The starting design is an antibody Fv, a paired heavy-chain and light-chain variable domain, set against a largely helical surface of a putative Fis-family transcriptional regulator from Amycolatopsis methanolica. The structures and the effects on binding described here are computed rather than measured, and they may be mistaken.

Target sequence: MIEFGRAGPQTLENLSLRVAVASEHGVGDHLVDRILAPLLAQGEFGQELVSSLDAFLAAGMNTAAAAKVLVIHPNTVRYRINQAKHLSGRKLESAQDISEVGWALRRHEWKSRARRLRDSGG

Starting design: VH: QVQLVQSGAEVKKPGSSVKVSCKASGGTFSTSSSSWVRQAPGQGLEWMGGILTYIGKPNYAQKFQGRVTITADESTSTAYMELSSLRSEDTAVYYCARRNFFFAPDPNDEDRNPLIWGQGTTVTVSS VL: QSALTQPASVSASPGQSITISCTGTSSDVRNYLAVSWYQQHPGKAPKLLIFDFNQLASGVSHRFSGSKSGNTASLTISGLQAEDEADYYCSSHTRSGERVFGTGTKVTVL

Folding the sequences together gives this model.
């Protein structure tokens, strides 16, 4: 049984959400498929939806704060979030929705960062 | 600075196909989109479709669905657009355009995702 | 599709200011418009000037500015110069994610 105080120091301190998302493929990839793939099917526009959704959640679901981070008009954020909800089928009204969307976003971010190895290599 | 170099001009007969290449040099290709836009003589710009290189799935304008195929080859940094069943009204200059995306916004990014264009490829369809 | 409508032409003398309108004509664009502006000289590829209504692209003169009022985006060129003679296009996305370009505006410097 694992509680953070009982799991052993090495595993708990080194298993941030980011590390767990990187090492657990099945759940993360499934959530990306269900939640983000419908957005990304919209091509470039879909990538903009994903980026806006991420900024929105990071800003505590505050449209004005997300708009500042994204350097775009608040109405554009509002539109993109509504489109993301529509395409993903996620209303962002429950802790489960927010948690699963957050996991999918972190998994997608990790995979995107892995591709950046090509940039640092030349 | 990323530069996009497209394949040379083509003259085609109706009913045939054309495949235009767009090679990127310089800069980074980690996460990017490739888009295709055409412009018939004396006309405006028309988006045909695009592809996210890290997803590998293209999306197409409804007008071209079924006739256009867009692909990307990351190993050669080259995107392709193939248009089949050519007609005289497909005579146009075909542009590729590329945009790099970062997953999360960087508050110090002065250019949010600049769009870089190729030089254009003239395709003439005549019998 | 006629989702983004622009005037066909605008002309003015050097030093004057002009404004080019871009109006969303369908429900897919009218309420959710995020507009970019492109400049195209003859025989050249388009060049991005403005994104998301009023954000100036890197390296673009501050003589260019963008704004939004209701369902209309506007590009303003102040201090008009001979090199500004070109075609100008607005652009946005439909609800289905297709990029659309406006009908285009030819700017003539008298």
């Amino acid at each position: 049984m694992i509680e953070f105080g009982r799991a052993g120091p090495q595993t708990l301190e080194n298993l941030s959400l980011r590390v767990a998302v990187a090492s657990e493929h099945g759940v993360g990839d499934h959530l990306v498929d269900r939640i983000l793939a419908p957005l990304l099917a919209q091509g470039e526009f879909g990538q903009e939806l994903v980026s806006s959704l991420d900024a929105f959640l990071a800003a505590g679901m505050n449209t004005a704060a997300a708009a500042k981070v994204l350097v775009i008009h608040p109405n554009t954020v509002r539109y993109r979030i509504n489109q993301a909800k529509h395409l993903s089928g996620r209303k962002l009204e429950s802790a489960q929705d927010i948690s699963e969307v957050g996991w999918a976003l972190r998994r997608h971010e990790w995979k995107s960062r892995a591709r950046r190895l090509r940039d640092s290599g030349g | 600075q990323v530069q996009l170099v497209q394949s040379g001009a083509e003259v085609k007969k109706p009913g045939s196909s054309v495949k235009v290449s767009c090679k990127a040099s310089g800069g980074t290709f980690s996460t990017s989109s490739s888009s295709w836009v055409r412009q018939a003589p004396g006309q405006g710009l028309e988006w045909m479709g695009g592809i996210l290189t890290y997803i590998g799935k293209p999306n197409y304008a409804q007008k071209f669905q079924g006739r256009v195929t867009i692909t990307a080859d990351e190993s050669t940094s080259t995107a392709y657009m193939e248009l089949s069943s050519l007609r005289s009204e497909d005579t146009a200059v075909y542009y590729c355009a590329r945009r790099n995306f970062f997953f999360a916004p960087d508050p110090n990014d002065e250019d949010r995702n600049p769009l870089i264009w190729g030089q254009g490829t003239t395709v003439t369809v005549s019998s | 599709q006629s989702a983004l409508t622009q005037p066909a032409s605008v002309s003015a003398s050097p030093g004057q200011s002009i404004t080019i309108s871009c109006t969303g004509t369908s429900s897919d664009v009218r309420n959710y418009l995020a507009v970019s502006w492109y400049q195209q000289h003859p025989g050249k590829a388009p060049k991005l000037l403005i994104f998301d209504f009023n954000q100036l692209a890197s390296g673009v003169s501050h003589r260019f500015s963008g704004s939004k009022s209701g369902n209309t985006a506007s590009l303003t060129i102040s201090g008009l110069q001979a090199e500004d003679e070109a075609d100008y296009y607005c652009s946005s996305h439909t609800r289905s994610g297709e990029r659309v370009f406006g009908t285009g505006t030819k700017v003539t410097v008298l």

Residues are numbered sequentially along each chain, not by an antibody convention. Antibody residues carry a heavy-chain or light-chain label, and all others belong to the target.

In the heavy chain's second binding loop, CDR-H2, heavy-chain Leu52 rests on Gly43 and Gln47, while heavy-chain Tyr54 hydrogen-bonds to Gln47 and lies against His108 and Arg115. From CDR-H3, heavy-chain Arg99 forms a salt bridge with Glu44, heavy-chain Phe101 covers Glu44 and Gln47, and heavy-chain Phe103 reaches a patch that includes Asp54, His108 and Glu109. Alongside, light-chain His93 meets Phe45, light-chain Tyr32 meets Tyr79, and light-chain Asp52 hydrogen-bonds to Thr76 and the backbone of His73.

The first design combines heavy-chain Thr31 to Val with heavy-chain Gly56 to Asp, and the predicted effect on binding is positive. In CDR-H1, the threonine only grazes Ser112, whereas the valine, similar in shape but with a methyl in place of the hydroxyl, packs against Gln47. Position 56 makes no lasting contact with either residue. Nearby, heavy-chain Arg99 trades its bridge to Glu44 for contact with Glu48, and heavy-chain Tyr54 gains a hydrogen bond to His108. The valine offers the more visible explanation, but neither mutation is tested alone. Both are carried forward.

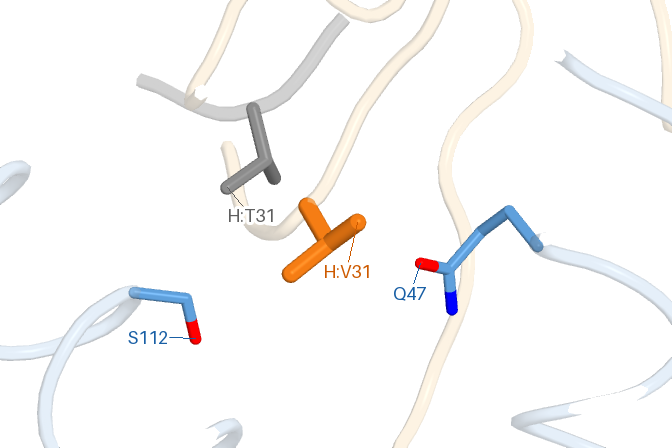
Heavy-chain Thr31 to Val beside Gln47 and Ser112, with the old side chain in gray, the new one in orange and target residues in blue. Only one of the repeated predictions is pictured each time, with dashes for its possible hydrogen bonds; only those that persist from model to model count as bonds in the text.

The next design changes heavy-chain Phe101 to Thr, and this variant is predicted to bind far less strongly than the best design so far. The phenylalanine ring spans Glu44, Gln47 and Glu48, and the variant cannot be placed on the target with confidence. Even polar side chains have nonpolar stems on which a ring can rest, and threonine is probably too small to cover them. The phenylalanine stays.

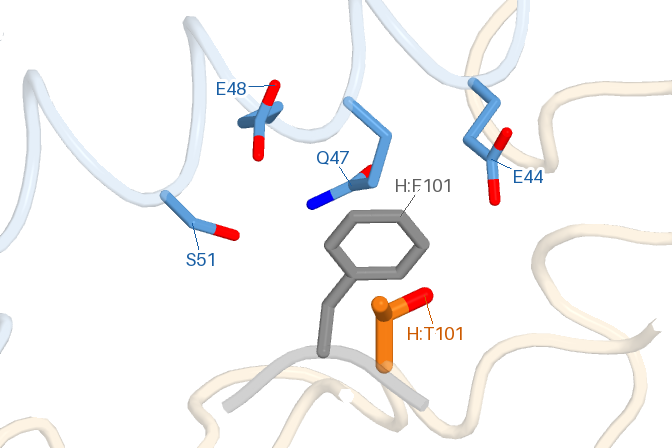
Heavy-chain Phe101 to Thr, laid onto the earlier pose, with Glu44, Gln47, Glu48 and Ser51.

Our calculations indicate that heavy-chain Leu52 to Pro, together with heavy-chain Asp106 to Glu, strongly disfavors complex formation. The leucine lies across Leu40, Gly43 and Gln47, the aspartate has no consistent partner, and no reliable pose emerges once they are replaced. Glycine's lack of a side chain lets a neighbor come close to the target helix, and proline may fill that space poorly or distort the loop. The two effects cannot be separated, and neither mutation is kept.

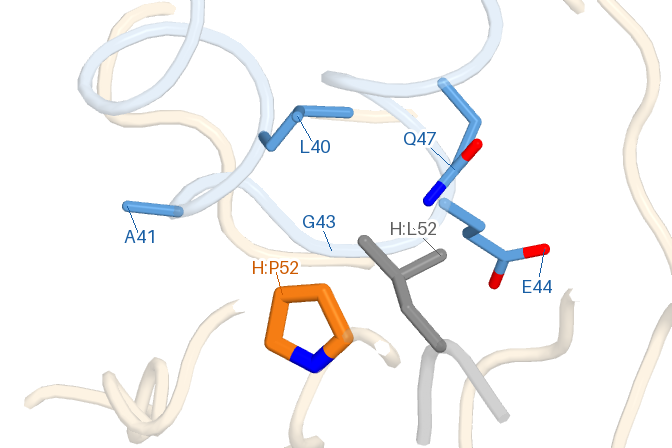
Heavy-chain Leu52 to Pro near Leu40, Gly43 and Gln47.

For heavy-chain Phe102 to Arg with heavy-chain Phe103 to Pro, the model expects binding to fall sharply. Heavy-chain Phe102 hydrogen-bonds to Ser51 through its backbone, and the ring of heavy-chain Phe103 sits on Asp54, His108 and Glu109. The variant's position on the target is uncertain. Lost aromatic surface, an added charge or a backbone constrained by proline could each contribute, and the pair is discarded.

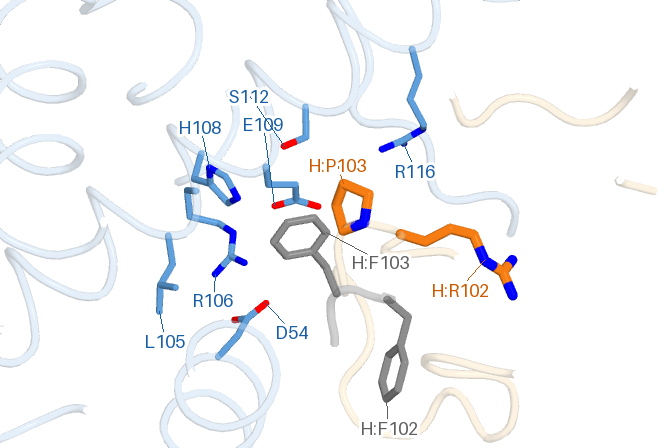
Heavy-chain Phe102 to Arg and Phe103 to Pro, with target residues including Asp54, His108 and Glu109.

The computed effect of light-chain Tyr32 to Met on binding is roughly neutral. By now this CDR-L1 tyrosine only brushes Tyr79, and the methionine makes no steady contact, so there seems to be little to lose. Heavy-chain Arg99 regains a salt bridge with Glu44, without a clear overall benefit. The tyrosine is retained.

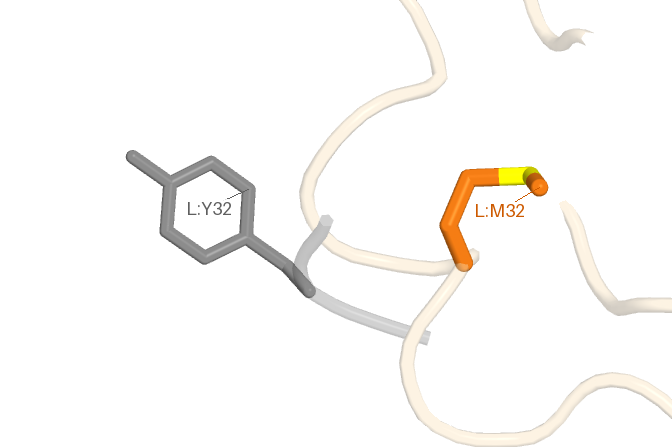
Light-chain Tyr32 to Met, with the old binder laid onto the new pose and no target residue near enough to draw.

A design with heavy-chain Ser30 to Glu and heavy-chain Leu52 to Gly is predicted to bind much more weakly than the best design so far. The serine touches Arg116 and the leucine covers Leu40, Gly43 and Gln47, but the variant finds no dependable pose. Glutamate might suit a neighboring arginine, yet glycine removes the leucine's whole packing surface. Both replacements of this leucine accompany large predicted losses, which suggests that it matters, although each comes with a second mutation. Neither change is adopted.

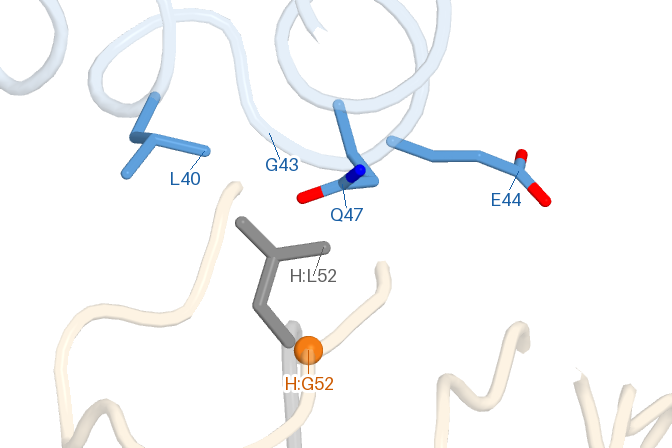
Heavy-chain Leu52 to Gly, laid onto the earlier pose, with Leu40, Gly43, Glu44 and Gln47.

Calculations suggest that heavy-chain Arg99 to Leu heavily disfavors the complex. The arginine both packs against Glu48 and forms a salt bridge with it, and without it the placement of the antibody becomes unreliable. Leucine is shorter and uncharged, so it probably leaves this acidic patch without a suitable partner. The arginine stays.

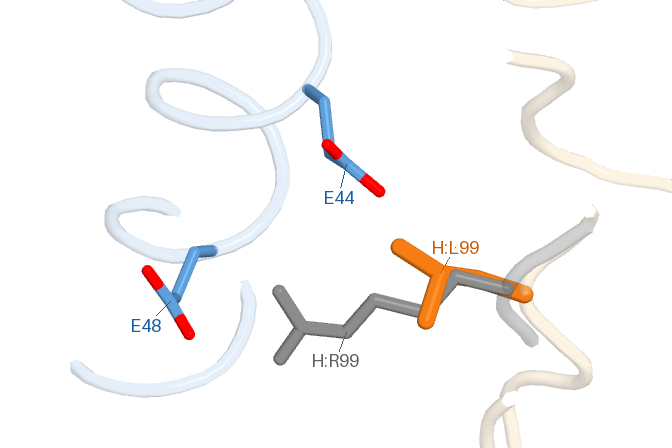
Heavy-chain Arg99 to Leu, laid onto the earlier pose, with Glu44 and Glu48.

With heavy-chain Phe101 to Gly and light-chain Leu33 to Ser, binding is expected to drop steeply. The mutations remove the ring over Glu44, Gln47 and Glu48 and the leucine that contacts Tyr79, and no convincing pose remains. The result agrees with the threonine variant in suggesting a need for bulk at heavy-chain position 101, but the serine's share is unknown. Both are set aside.

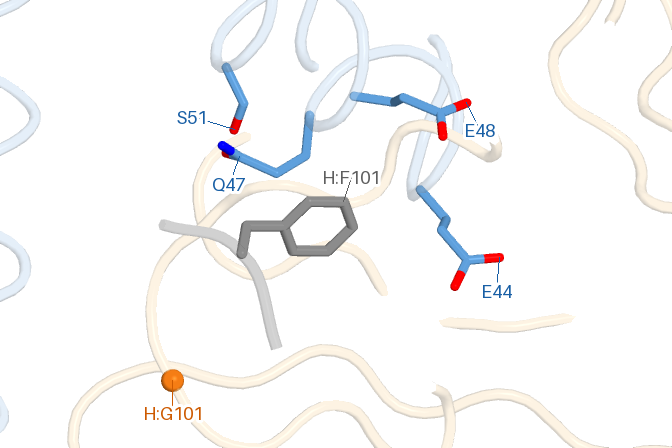
Heavy-chain Phe101 to Gly, laid onto the earlier pose, with Glu44, Gln47, Glu48 and Ser51.

Light-chain Ser96 to Asn has an essentially neutral predicted effect on binding. Both small polar residues merely skim Gln42 from CDR-L3, so the exchange appears to alter little at this edge of the interface. The serine is kept.

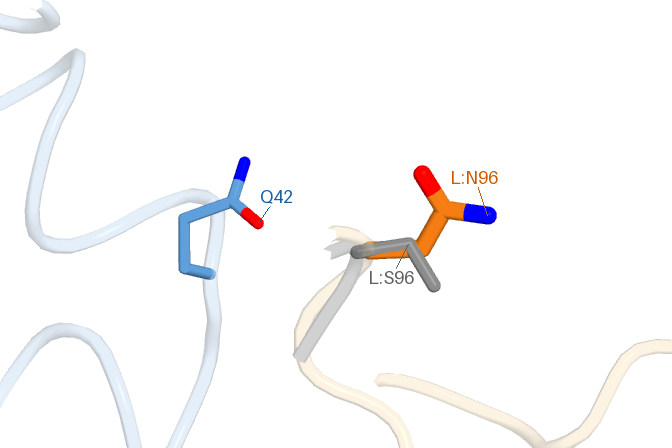
Light-chain Ser96 to Asn beside Gln42.

The heavy-chain Phe29 to Tyr variant is computed to bind far less strongly than the best design so far. The phenylalanine makes only glancing contact with Arg116, yet adding a hydroxyl leaves the antibody without a well-defined pose. The contacts do not explain this. In antibodies this residue often points inward to support CDR-H1, where a hydroxyl might fit badly. The mutation is dropped.

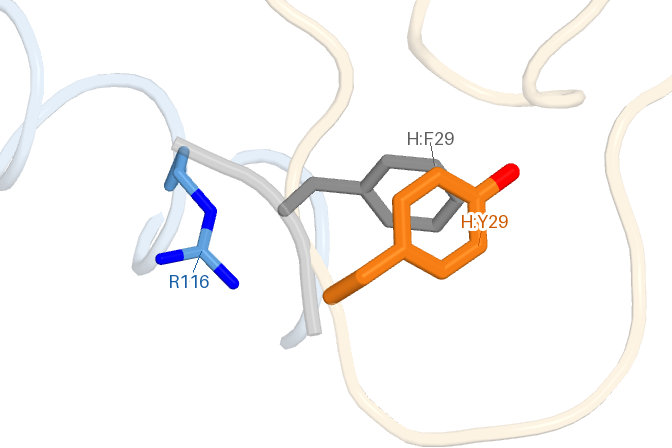
Heavy-chain Phe29 to Tyr, laid onto the earlier pose, with Arg116.

Our calculations indicate that heavy-chain Pro105 to Ser favors complex formation. The proline has no stable target contact at this stage, whereas the serine hydrogen-bonds to Glu109 and Arg113. Heavy-chain Asp106 also gains a salt bridge with Arg113, while the backbone bond from heavy-chain Phe102 to Ser51 is lost. A hydroxyl can both donate and accept hydrogen bonds, which plausibly suits these oppositely charged neighbors, and removing proline may help the loop adjust. This becomes the best design so far.

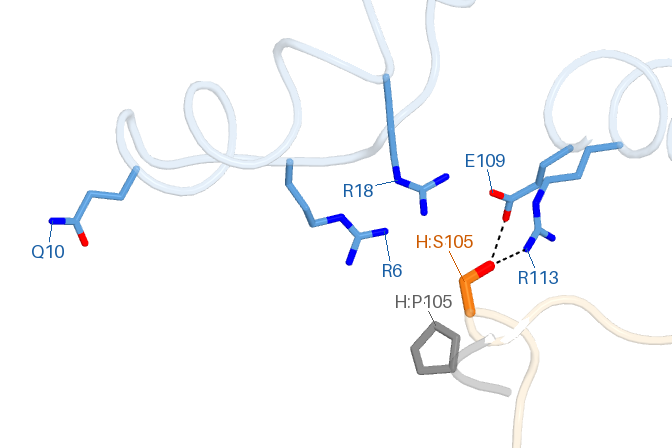
Heavy-chain Pro105 to Ser, with target residues including Glu109 and Arg113.

For light-chain His93 to Tyr, the model expects binding to rise. Both residues hydrogen-bond to Glu44 and pack against Phe45, so the direct partners alone do not account for the gain, though the larger ring may fit them better. Elsewhere, light-chain Arg30 gains a hydrogen bond to Gln42 and light-chain Phe53 settles against His73, while light-chain Leu33 leaves Phe45. The tyrosine is carried forward.

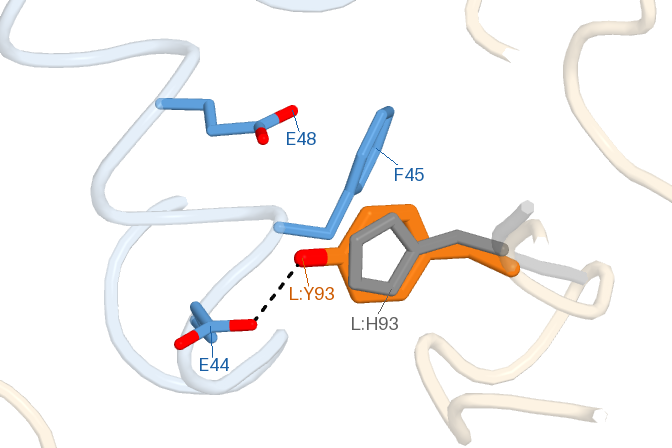
Light-chain His93 to Tyr with Glu44, Phe45 and Glu48.

The predicted effect of light-chain Arg95 to Leu on binding is negative. Each residue only just reaches Gln42, and light-chain Leu33 even regains contact with Phe45, so the contacts give no clear reason. The positive charge may be useful near the acidic face of the target. The arginine remains.

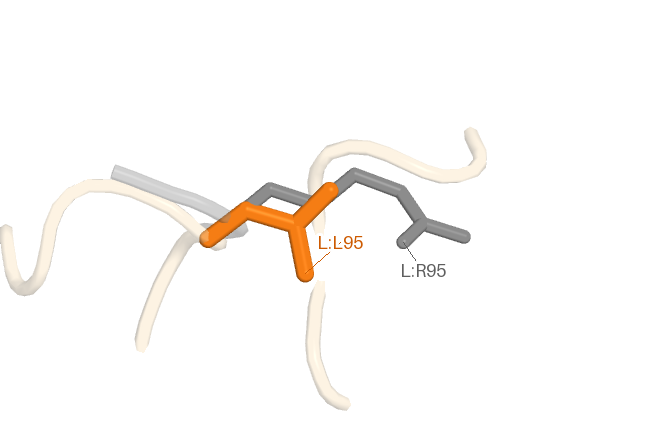
Light-chain Arg95 to Leu, with no target residue near enough to draw.

The design carrying light-chain Leu33 to Glu is predicted to bind much less strongly than the best design so far. The leucine now rests on Asn75, whereas the glutamate lies against Tyr79. Light-chain Phe51 loses Val71, light-chain Asp52 loses its bond to the His73 backbone, and heavy-chain Ser105 loses its bond to Arg113, against one new bond from heavy-chain Arg112 to the Val69 backbone. Nonpolar bulk probably suits this site better than a charge, which also fits the earlier design containing serine here. The leucine is retained.

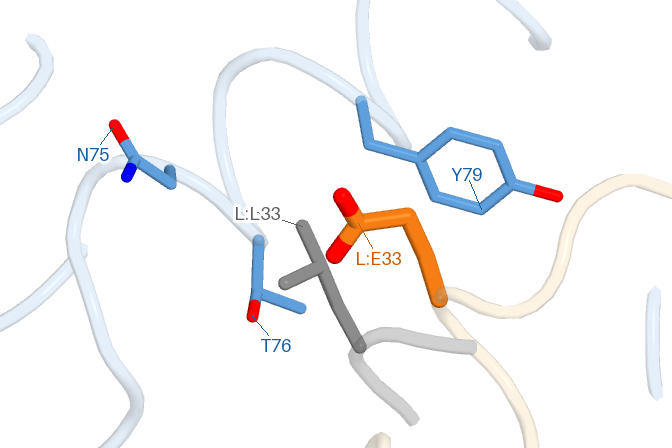
Light-chain Leu33 to Glu with Asn75, Thr76 and Tyr79.

Calculations suggest that heavy-chain Asn100 to Pro strongly disfavors complex formation. The asparagine has no steady contact, and the proline gains a backbone hydrogen bond to Gln47, but the pose shifts. Heavy-chain Val31 moves from Gln47 to Ser112, heavy-chain Ser33 exchanges Glu44 for Gln47, and heavy-chain Leu52 leaves Gly43. Proline probably reshapes CDR-H3 between two important side chains, at a cost that the new bonds do not repay. The mutation is not kept.

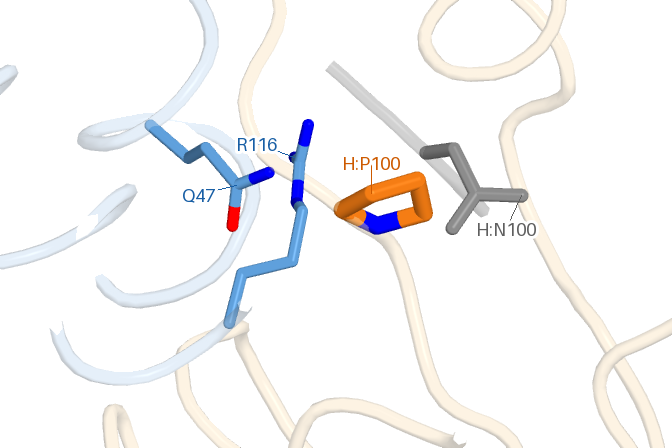
Heavy-chain Asn100 to Pro with Gln47 and Arg116.

The best design overall carries heavy-chain Thr31 to Val, Gly56 to Asp and Pro105 to Ser, together with light-chain His93 to Tyr. It is predicted to bind far better than the starting design, and its interface is modelled with confidence.

Final design: VH: QVQLVQSGAEVKKPGSSVKVSCKASGGTFSVSSSSWVRQAPGQGLEWMGGILTYIDKPNYAQKFQGRVTITADESTSTAYMELSSLRSEDTAVYYCARRNFFFASDPNDEDRNPLIWGQGTTVTVSS VL: QSALTQPASVSASPGQSITISCTGTSSDVRNYLAVSWYQQHPGKAPKLLIFDFNQLASGVSHRFSGSKSGNTASLTISGLQAEDEADYYCSSYTRSGERVFGTGTKVTVL

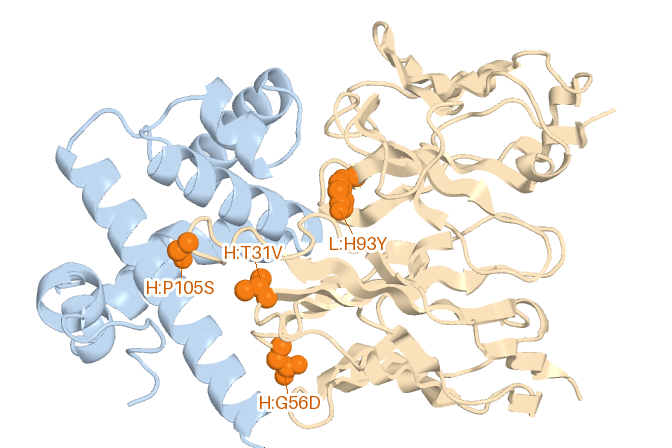
The final complex, with the target in pale blue, the antibody in pale orange and the side chains that differ from the start as orange spheres.

On this target, the predictions favor broad nonpolar cover along the helix from Leu40 to Glu48, combined with partners for its acidic side chains. The clearest evidence is for an aromatic ring at heavy-chain position 101, a positive charge at heavy-chain position 99 facing Glu48, and tyrosine at light-chain position 93 against Glu44 and Phe45. Heavy-chain Val31 and Leu52 add aliphatic packing, and heavy-chain Tyr54 and Phe103 extend the aromatic surface to His108, although none of these is tested alone. Around Glu109 and Arg113, the predictions favor a small hydrogen-bonding residue at heavy-chain position 105, and near Asn75 and Tyr79 they favor leucine at light-chain position 33.

Light-chain positions 32 and 96 appear tolerant of the changes tried. The predictions argue against shrinking the central packing residues, putting an acid at light-chain position 33 or introducing proline at heavy-chain position 100. They also favor keeping heavy-chain Phe29 and light-chain Arg95, which hardly touch the target yet are costly to replace in these calculations.